The target is Mth938 domain-containing protein.

Target sequence: MASPKIASLSWGQMKVQGSTLTYKDCKVWPGGSRAWDWRETGTEHSPGVQPADVKEVAEKGVQTLVIGRGMSEALKVPPSTVEYLEKQGIDVRVLQTEQAVKEYNALVAQGVRVGGVFHSTC

Starting nanobody, numbered sequentially rather than by an antibody scheme: EVQLVESGGGLVQPGGSLTLSCAASGSSNYYNTWAWYRQAPGKKRELVAGIDMIPNGMYMDSVKGRFTISRDNAKNSVYLQMNSLRAEDTAVYYCAAAGEMNERYTYWGQGTLVTVSS

A model of the two together, with the target as the first chain:
């Protein structure tokens, strides 16, 4: 299945192709999307994104996983999370969220099996 | 039931400073996300600054270095310190807040007028 495009991004609001929901933080993968609820993993801006936050997306068989670390880049992405993904052969892109969405959509347009986790506030 | 009340607007000369305040009142959930928006006459409402649970703020380019957003969780309040004000900053400023208890809610204040004029 193809990766859905991110249809819009603004402060605290994201829309994903094929979803009727508006997300603050979201996970996307080939064929789907859902809310990224930090309460499920206990994630905070520091120490940042945990392997548990990206595991679901990684298990969808993605070639590349894009991490949007916030509009002001305040969400940390520790090396352990990047290493977790790289050990599975996944190419990792960690970017400011506006840039992350652009990169993600470019990869979708190229036919790459791309997934992502995006934080749309700080 | 939740009400956001902005204050601190007024008339100020170019180069001057104002501090806007916004307090949430009523029985309410903890708000994870706050923002200040503004709307000048004949223009669309635009984001000025945003802040979530951390002290770092996010700012539109034209206000970076001049404006500072901050929050006080104990007072359930957000602030916008506006320095080096310019005529182009003239607008009605709106406070917005969102919680994460269920589906997203955005609560809006009634606005406070800032006029930067000779």
């Amino acid at each position: 299945m193809a990766s859905p495009k991110i249809a819009s991004l603004s402060w605290g609001q994201m829309k994903v192709q094929g979803s009727t929901l508006t997300y603050k933080d979201c996970k996307v993968w080939p064929g789907g999307s859902r809310a990224w609820d930090w309460r499920e993993t206990g994630t905070e801006h520091s120490p940042g994104v945990q392997p548990a936050d990206v595991k679901e997306v990684a298990e969808k068989g993605v070639q590349t996983l894009v991490i949007g670390r916030g509009m002001s880049e305040a969400l940390k992405v520790p090396p352990s999370t990047v290493e977790y993904l790289e050990k599975q052969g996944i190419d990792v892109r960690v970017l400011q969220t506006e840039q992350a969405v652009k990169e993600y959509n470019a990869l979708v347009a190229q036919g790459v099996r791309v997934g992502g986790v995006f934080h749309s506030t700080c | 039931e939740v009400q956001l009340v902005e204050s601190g607007g007024g008339l100020v000369q170019p180069g001057g400073s104002l501090t806007l305040s916004c307090a949430a009142s009523g029985s309410s959930n903890y708000y994870n996300t706050w923002a200040w928006y503004r709307q000048a006459p004949g223009k669309k409402r635009e984001l000025v600054a945003g802040i979530d649970m951390i002290p770092n703020g996010m700012y539109m380019d034209s206000v970076k270095g001049r404006f500072t957003i901050s929050r006080d969780n104990a007072k359930n309040s957000v602030y916008l310190q506006m320095n080096s004000l310019r005529a182009e900053d003239t607008a009605v400023y709106y406070c917005a807040a969102a919680g994460e208890m269920n589906e997203r809610y955005t609560y809006w204040g009634q606005g406070t007028l800032v006029t930067v004029s000779s």

Every structure and binding effect described here is a computational prediction, not a measurement.

Round 1. What happens when the binder changes M to V at position 58 and A to L at position 98? M58 rests against target W11 and M71, while A98 has no lasting contact.

Prediction: The calculation favors the pair, which becomes the baseline, the design that further mutations build on. The pose shifts: V58 keeps target W11, L98 reaches target G12 and K24, and binder T33 also meets K24. Leucine may fill space that alanine leaves empty, though either mutation could be responsible.

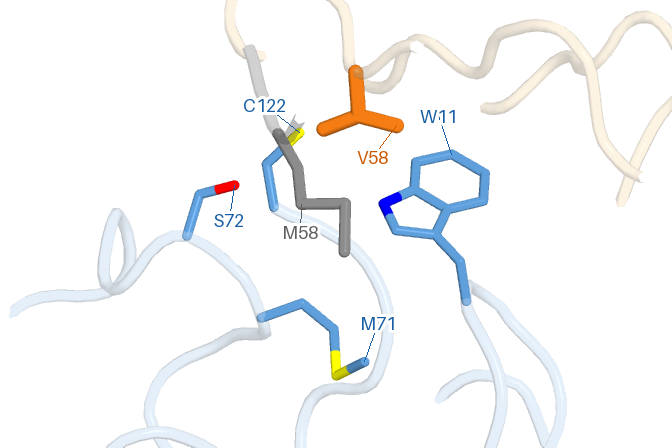
M to V at position 58, with the old side chain gray, the new one orange, and target W11, M71, S72 and C122 blue. Throughout, dashed lines are the polar contacts of just the one model drawn; a bond that most other predictions lack is treated as absent in the text.

Round 2. How does G to T at position 57 fare? The glycine makes no consistent target contact.

Prediction: It is strongly disfavored by the calculation, and no reliable binding pose emerges. In this setting, the CDR2 loop may need glycine's backbone freedom.

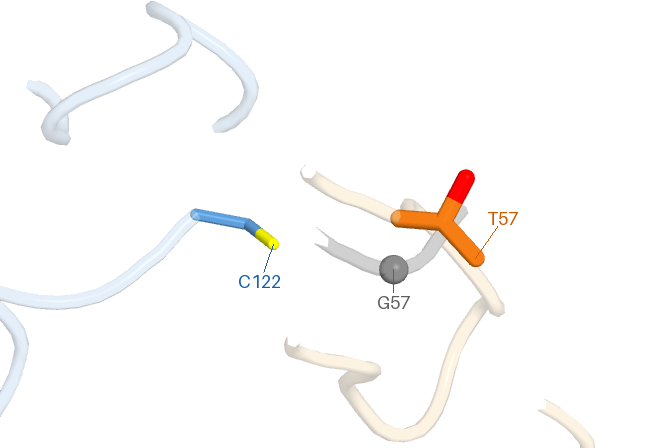
G to T at position 57, with target C122.

Round 3. What about W to M at position 34 with E to D at position 100? W34 grazes target W11, and E100 forms a salt bridge with target K24, near the negatively charged D25.

Prediction: The pair is predicted to be very harmful, leaving no dependable pose. The shorter acid might miss the lysine, or losing tryptophan might unsettle the nanobody's fold.

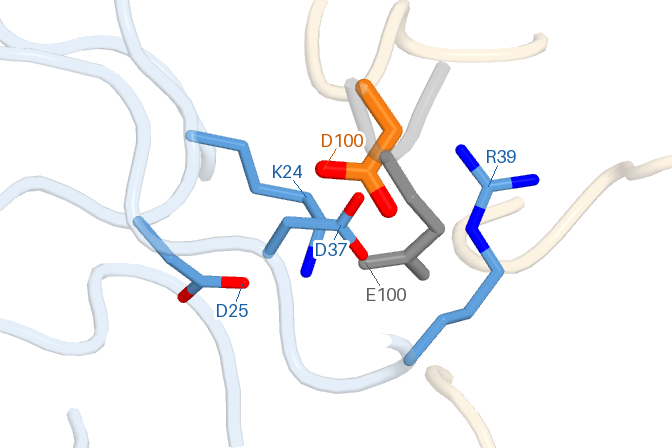
E to D at position 100, with target K24, D25, D37 and R39.

Round 4. What follows from I to Q at position 54 and E to Q at position 100? I54 lies against target H45, A74 and C122, while E100 pairs with target K24.

Prediction: Predicted binding is essentially unchanged, so the baseline stays. Q54 keeps those neighbors and adds a hydrogen bond to H45, while Q100 loses the salt bridge. The effects may cancel, or both may be small.

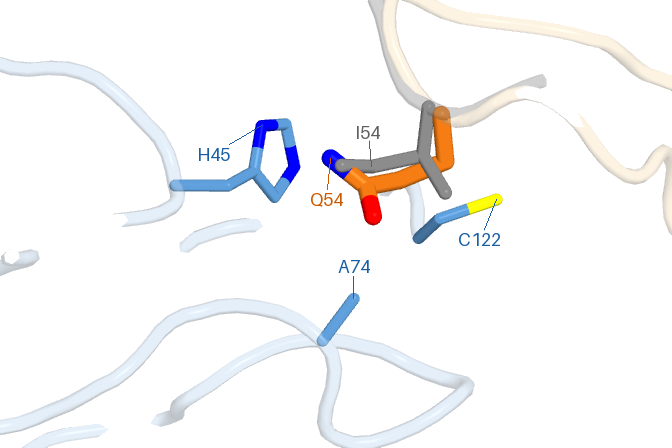
I to Q at position 54, with target H45, A74 and C122.

Round 5. How about T to D at position 33 plus M to R at position 101? T33 touches target W11 and K24, and M101 touches target D37 and R39.

Prediction: Predicted binding is much weaker, and the binder cannot be placed with confidence. Arginine might be repelled by target R39, but this round cannot separate the mutations.

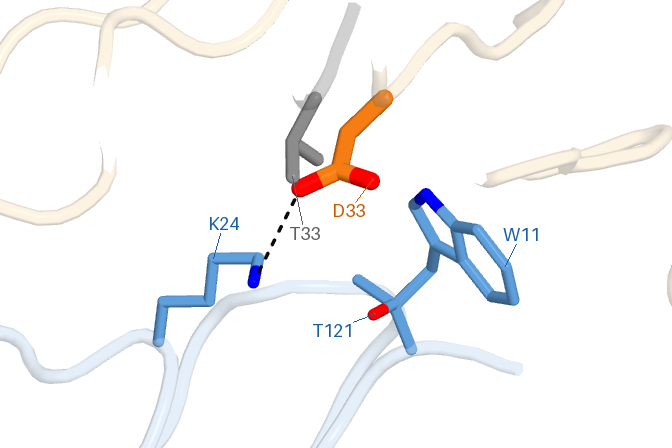
T to D at position 33, with target W11, K24 and T121.

Round 6. What does N to F at position 56 do? The asparagine only brushes target C122.

Prediction: It is predicted to be harmless but no real help, and is not kept. F56 finds no stable partner, and binder M101 loses target D37. The ring probably lies outside the interface in this pose.

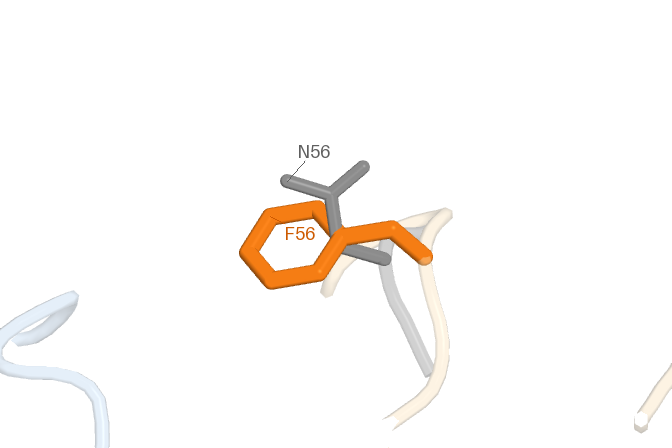
N to F at binder position 56.

Round 7. And E to D at position 103, where the glutamate has no regular target contact?

Prediction: The calculation shows no real preference, and the baseline stands. Aspartate also stays clear of the target, so shortening the side chain while keeping its charge plausibly matters little.

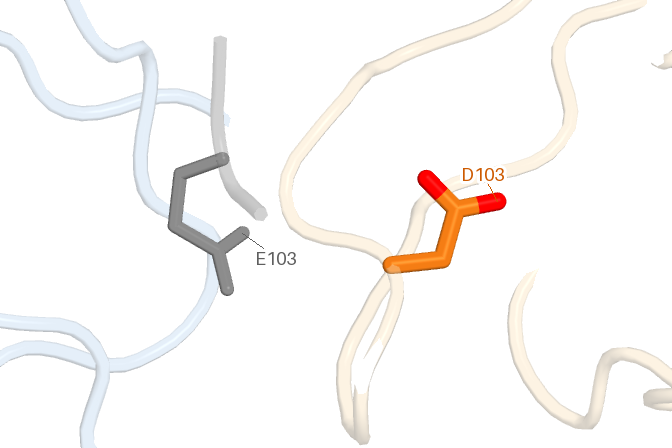
E to D at binder position 103.

Round 8. What if T to D at position 33 is combined with G to T at position 57? T33 sits against target W11 and K24, while G57 has no steady partner.

Prediction: Predicted binding is improved, and both mutations enter the baseline. In a shifted pose, D33 forms a salt bridge with target K24 and touches T121, while T57 makes a backbone hydrogen bond to target S72. Binder R104 gains target Q13 and T22, and binder V58 gains C122, although binder D52 loses its hydrogen bonds to T121 and C122.

T57 alone is strongly disfavored in round 2, so its effect depends on D33. Perhaps the salt bridge encourages a pose that accommodates threonine.

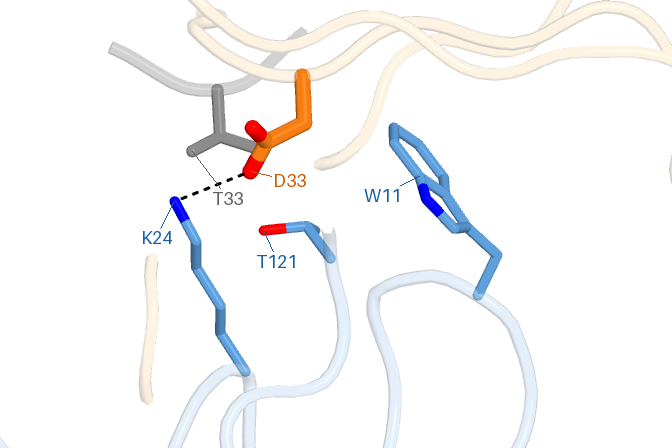
T to D at position 33, with target W11, K24 and T121.

Round 9. What comes of M to V at position 101 and R to Q at position 104? M101 now skims target T22 and R39. R104 hydrogen-bonds with target G12 and Q13 and lies along T22, Y23 and K24, despite sharing the lysine's charge.

Prediction: Predicted binding is reduced. The pose moves, Q104 trades those contacts for target L21, V101 just reaches target R39, and binder V58 loses C122. Losing arginine's contacts is a plausible cause, though valine may contribute.

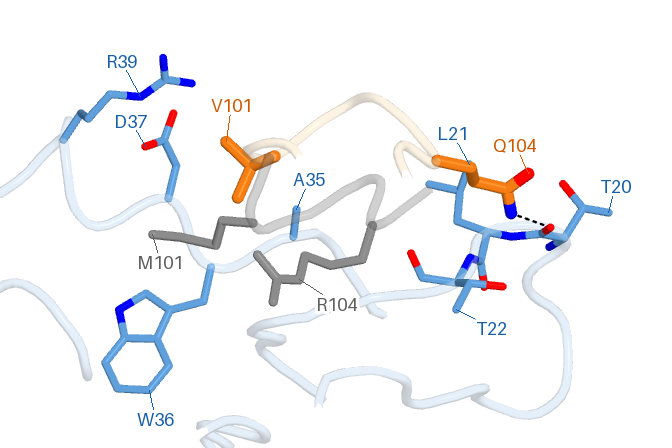
R to Q at position 104 and M to V at position 101, with target residues including L21, T22 and R39.

Round 10. How does the design respond to G to R at position 50 and L to I at position 98? G50 lightly contacts target W11 and C122, and L98 nestles against target W11, G12 and Q13.

Prediction: The calculation heavily disfavors the pair and finds no convincing pose. Arginine may be too bulky for glycine's spot, and isoleucine's branching near the backbone may fit poorly.

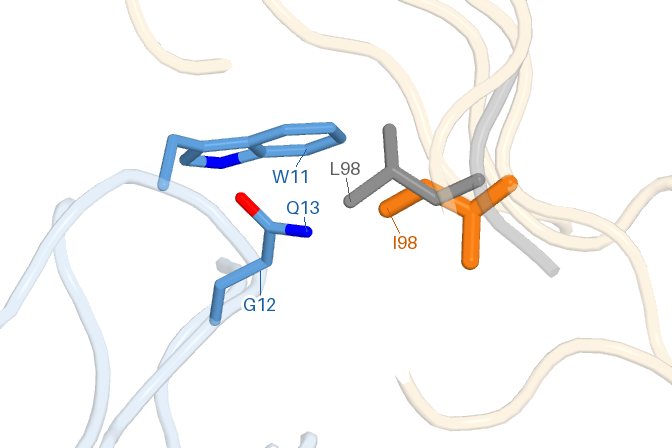
L to I at position 98, with target W11, G12 and Q13.

Round 11. What about N to Y at position 56, now that the asparagine rests on target A74 and C122?

Prediction: This is predicted to be very harmful, with no trustworthy pose. Phenylalanine is tolerated in round 6, but the pose has since shifted, probably leaving less room for a ring.

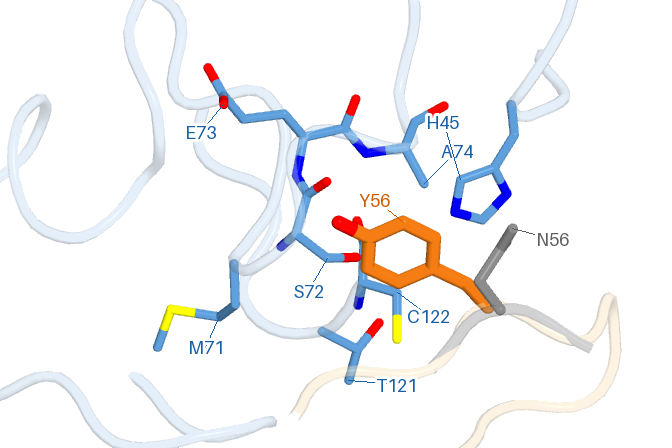
N to Y at position 56, with target residues including H45, A74 and C122.

Round 12. What is the effect of M to E at position 101 with T to L at position 106? M101 has only glancing contact with target T22 and R39, while T106 hydrogen-bonds to target Q13.

Prediction: The pair is predicted to be helpful and joins the baseline. E101 grazes target A35 and R39, L106 brushes target Q13, and binder D33 loses T121. Glutamate may suit the positive charge of R39, but such light contacts do not really explain the gain.

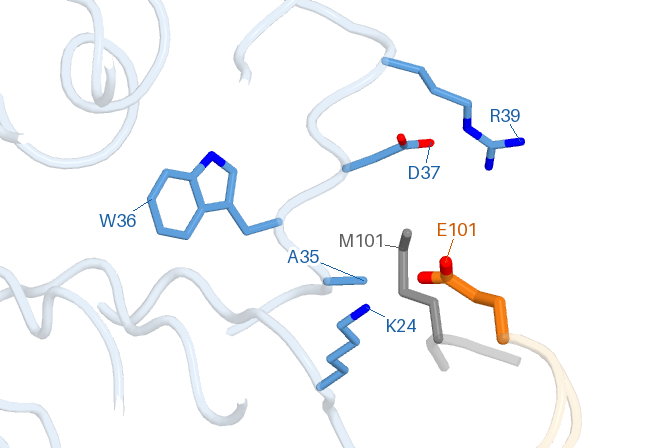
M to E at position 101, with target residues including A35, D37 and R39.

Round 13. How does E to P at position 103 turn out? The glutamate still has no lasting target contact.

Prediction: Predicted binding is stronger, and proline is carried forward. It only skims target T22, but neighboring binder R104 replaces its packing there with a backbone-to-backbone hydrogen bond and sits near the charge of K24. Binder D33 regains T121. Since aspartate here makes little difference, proline may help by restricting the shape of the CDR3 loop.

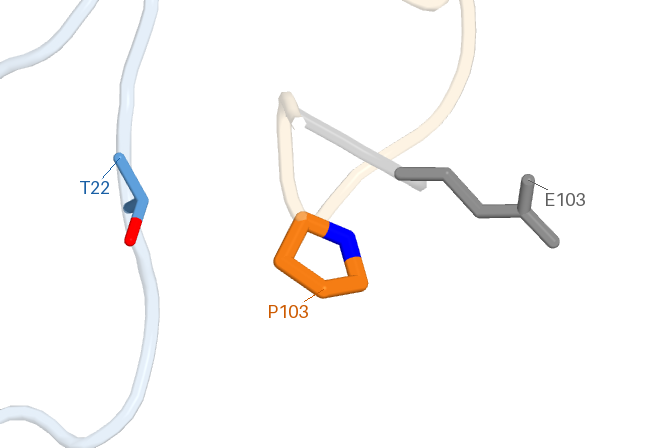
E to P at position 103, with target T22.

Round 14. What happens with T to L at position 57 and L to W at position 98? T57 has its backbone hydrogen bond to target S72, and L98 touches target G12 and K24.

Prediction: The pair is disfavored by the calculation. W98 hydrogen-bonds to the target's G12 backbone and spreads over T22, Y23 and K24, and binder Y37 gains hydrogen bonds to W11 and Q13. But the pose shifts, and binder L57, N56 and D52 lose S72, A74 and C122, respectively. The new contacts may not repay the loosening of CDR2.

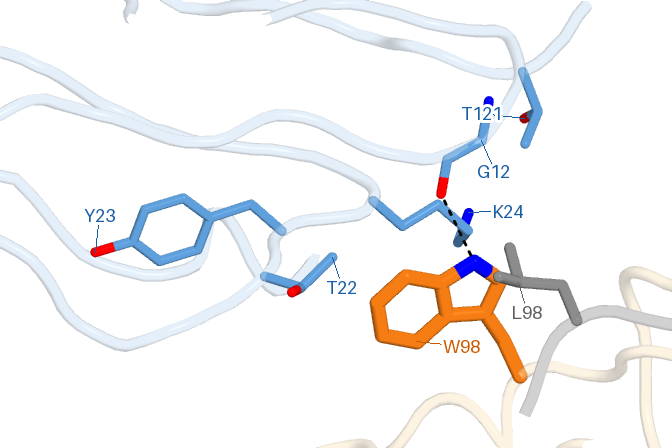
L to W at position 98, with target G12, T22, Y23, K24 and T121.

Round 15. How about D to L at position 33 alongside N to Y at position 56? D33 pairs with target K24 and touches T121, while N56 lies on target A74 and C122.

Prediction: Predicted binding is sharply reduced, with no reliable pose. Leucine cannot form the salt bridge, but the tyrosine alone might account for the result, as in round 11.

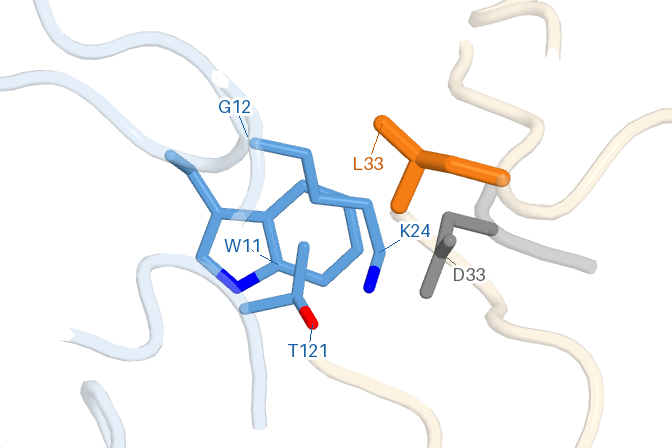
D to L at position 33, with target W11, G12, K24 and T121.

Round 16. What do N to T at position 56 and R to T at position 104 do together? N56 contacts target A74 and C122. R104 makes backbone hydrogen bonds with target Q13 and T22 and leans on K24.

Prediction: The calculation strongly disfavors them. T56 keeps asparagine's neighbors, while T104 touches target T22 and Y23 without those hydrogen bonds. Binder V58 loses target M71 and S72, although binder D33, Y37 and L98 gain W11. Together with round 9, this suggests that arginine matters, though neither round isolates it.

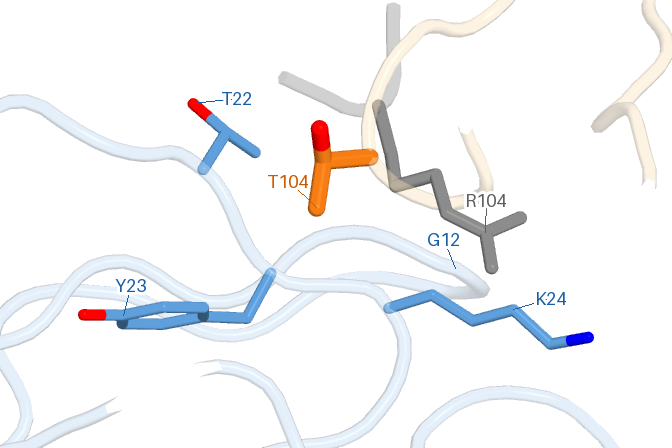
R to T at position 104, with target G12, T22, Y23 and K24.

Round 17. What results from N to Y at position 56 with L to I at position 98? N56 sits against target A74 and C122, and L98 against target G12 and K24.

Prediction: Predicted binding is far weaker. Y56 adds target H45, I98 exchanges target K24 for W11, and binder R104 loses its backbone bond to T22. Accommodating either side chain may pull CDR3 out of alignment.

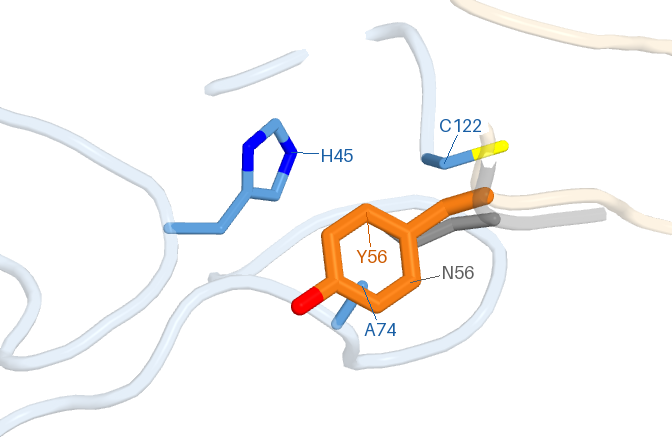
N to Y at position 56, with target H45, A74 and C122.

The best design is the baseline from round 13, with predicted binding far stronger than at the start and a confidently modelled interface. It carries D33, T57, V58, L98, E101, P103 and L106.

Final sequence: EVQLVESGGGLVQPGGSLTLSCAASGSSNYYNDWAWYRQAPGKKRELVAGIDMIPNTVYMDSVKGRFTISRDNAKNSVYLQMNSLRAEDTAVYYCAALGEENPRYLYWGQGTLVTVSS

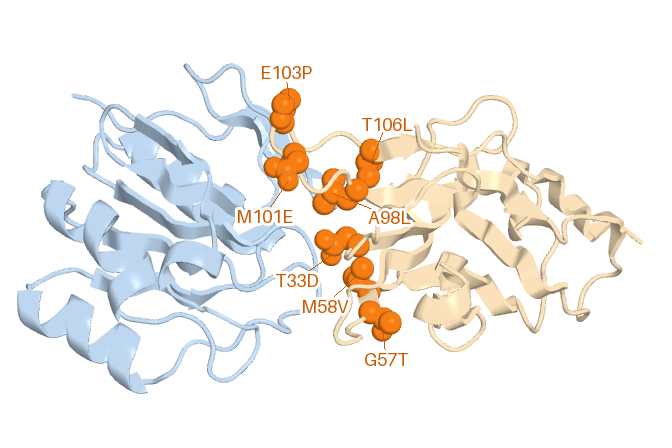
The final complex, with the target pale blue, the binder pale orange, and side chains that differ from the start as orange spheres.

So what does this target want? The predictions favor nonpolar side chains around target W11, supplied by binder A35, L47 and V58, with V58 also covering M71 and S72. At target K24, they favor an acid at binder position 33, paired with T57 and its backbone bond to target S72. Binder D52 and I54 hold target H45 through a hydrogen bond and packing, while the compact N56 fits against target A74 and C122.

In CDR3, the favored arrangement has leucine at 98 against target G12 and K24, and arginine at 104 making backbone bonds to target Q13 and T22, apparently supported by proline at 103. Binder E101 and L106 are favored as a pair.

The predictions argue against tyrosine at 56 once that position meets the target. With less certainty, because the mutations come in pairs, they also discourage arginine at 50 or 101, isoleucine or tryptophan at 98, replacing R104, and combining M34 with D100. Above all, they favor keeping CDR2 and CDR3 seated together over adding contacts to one loop at the other's expense.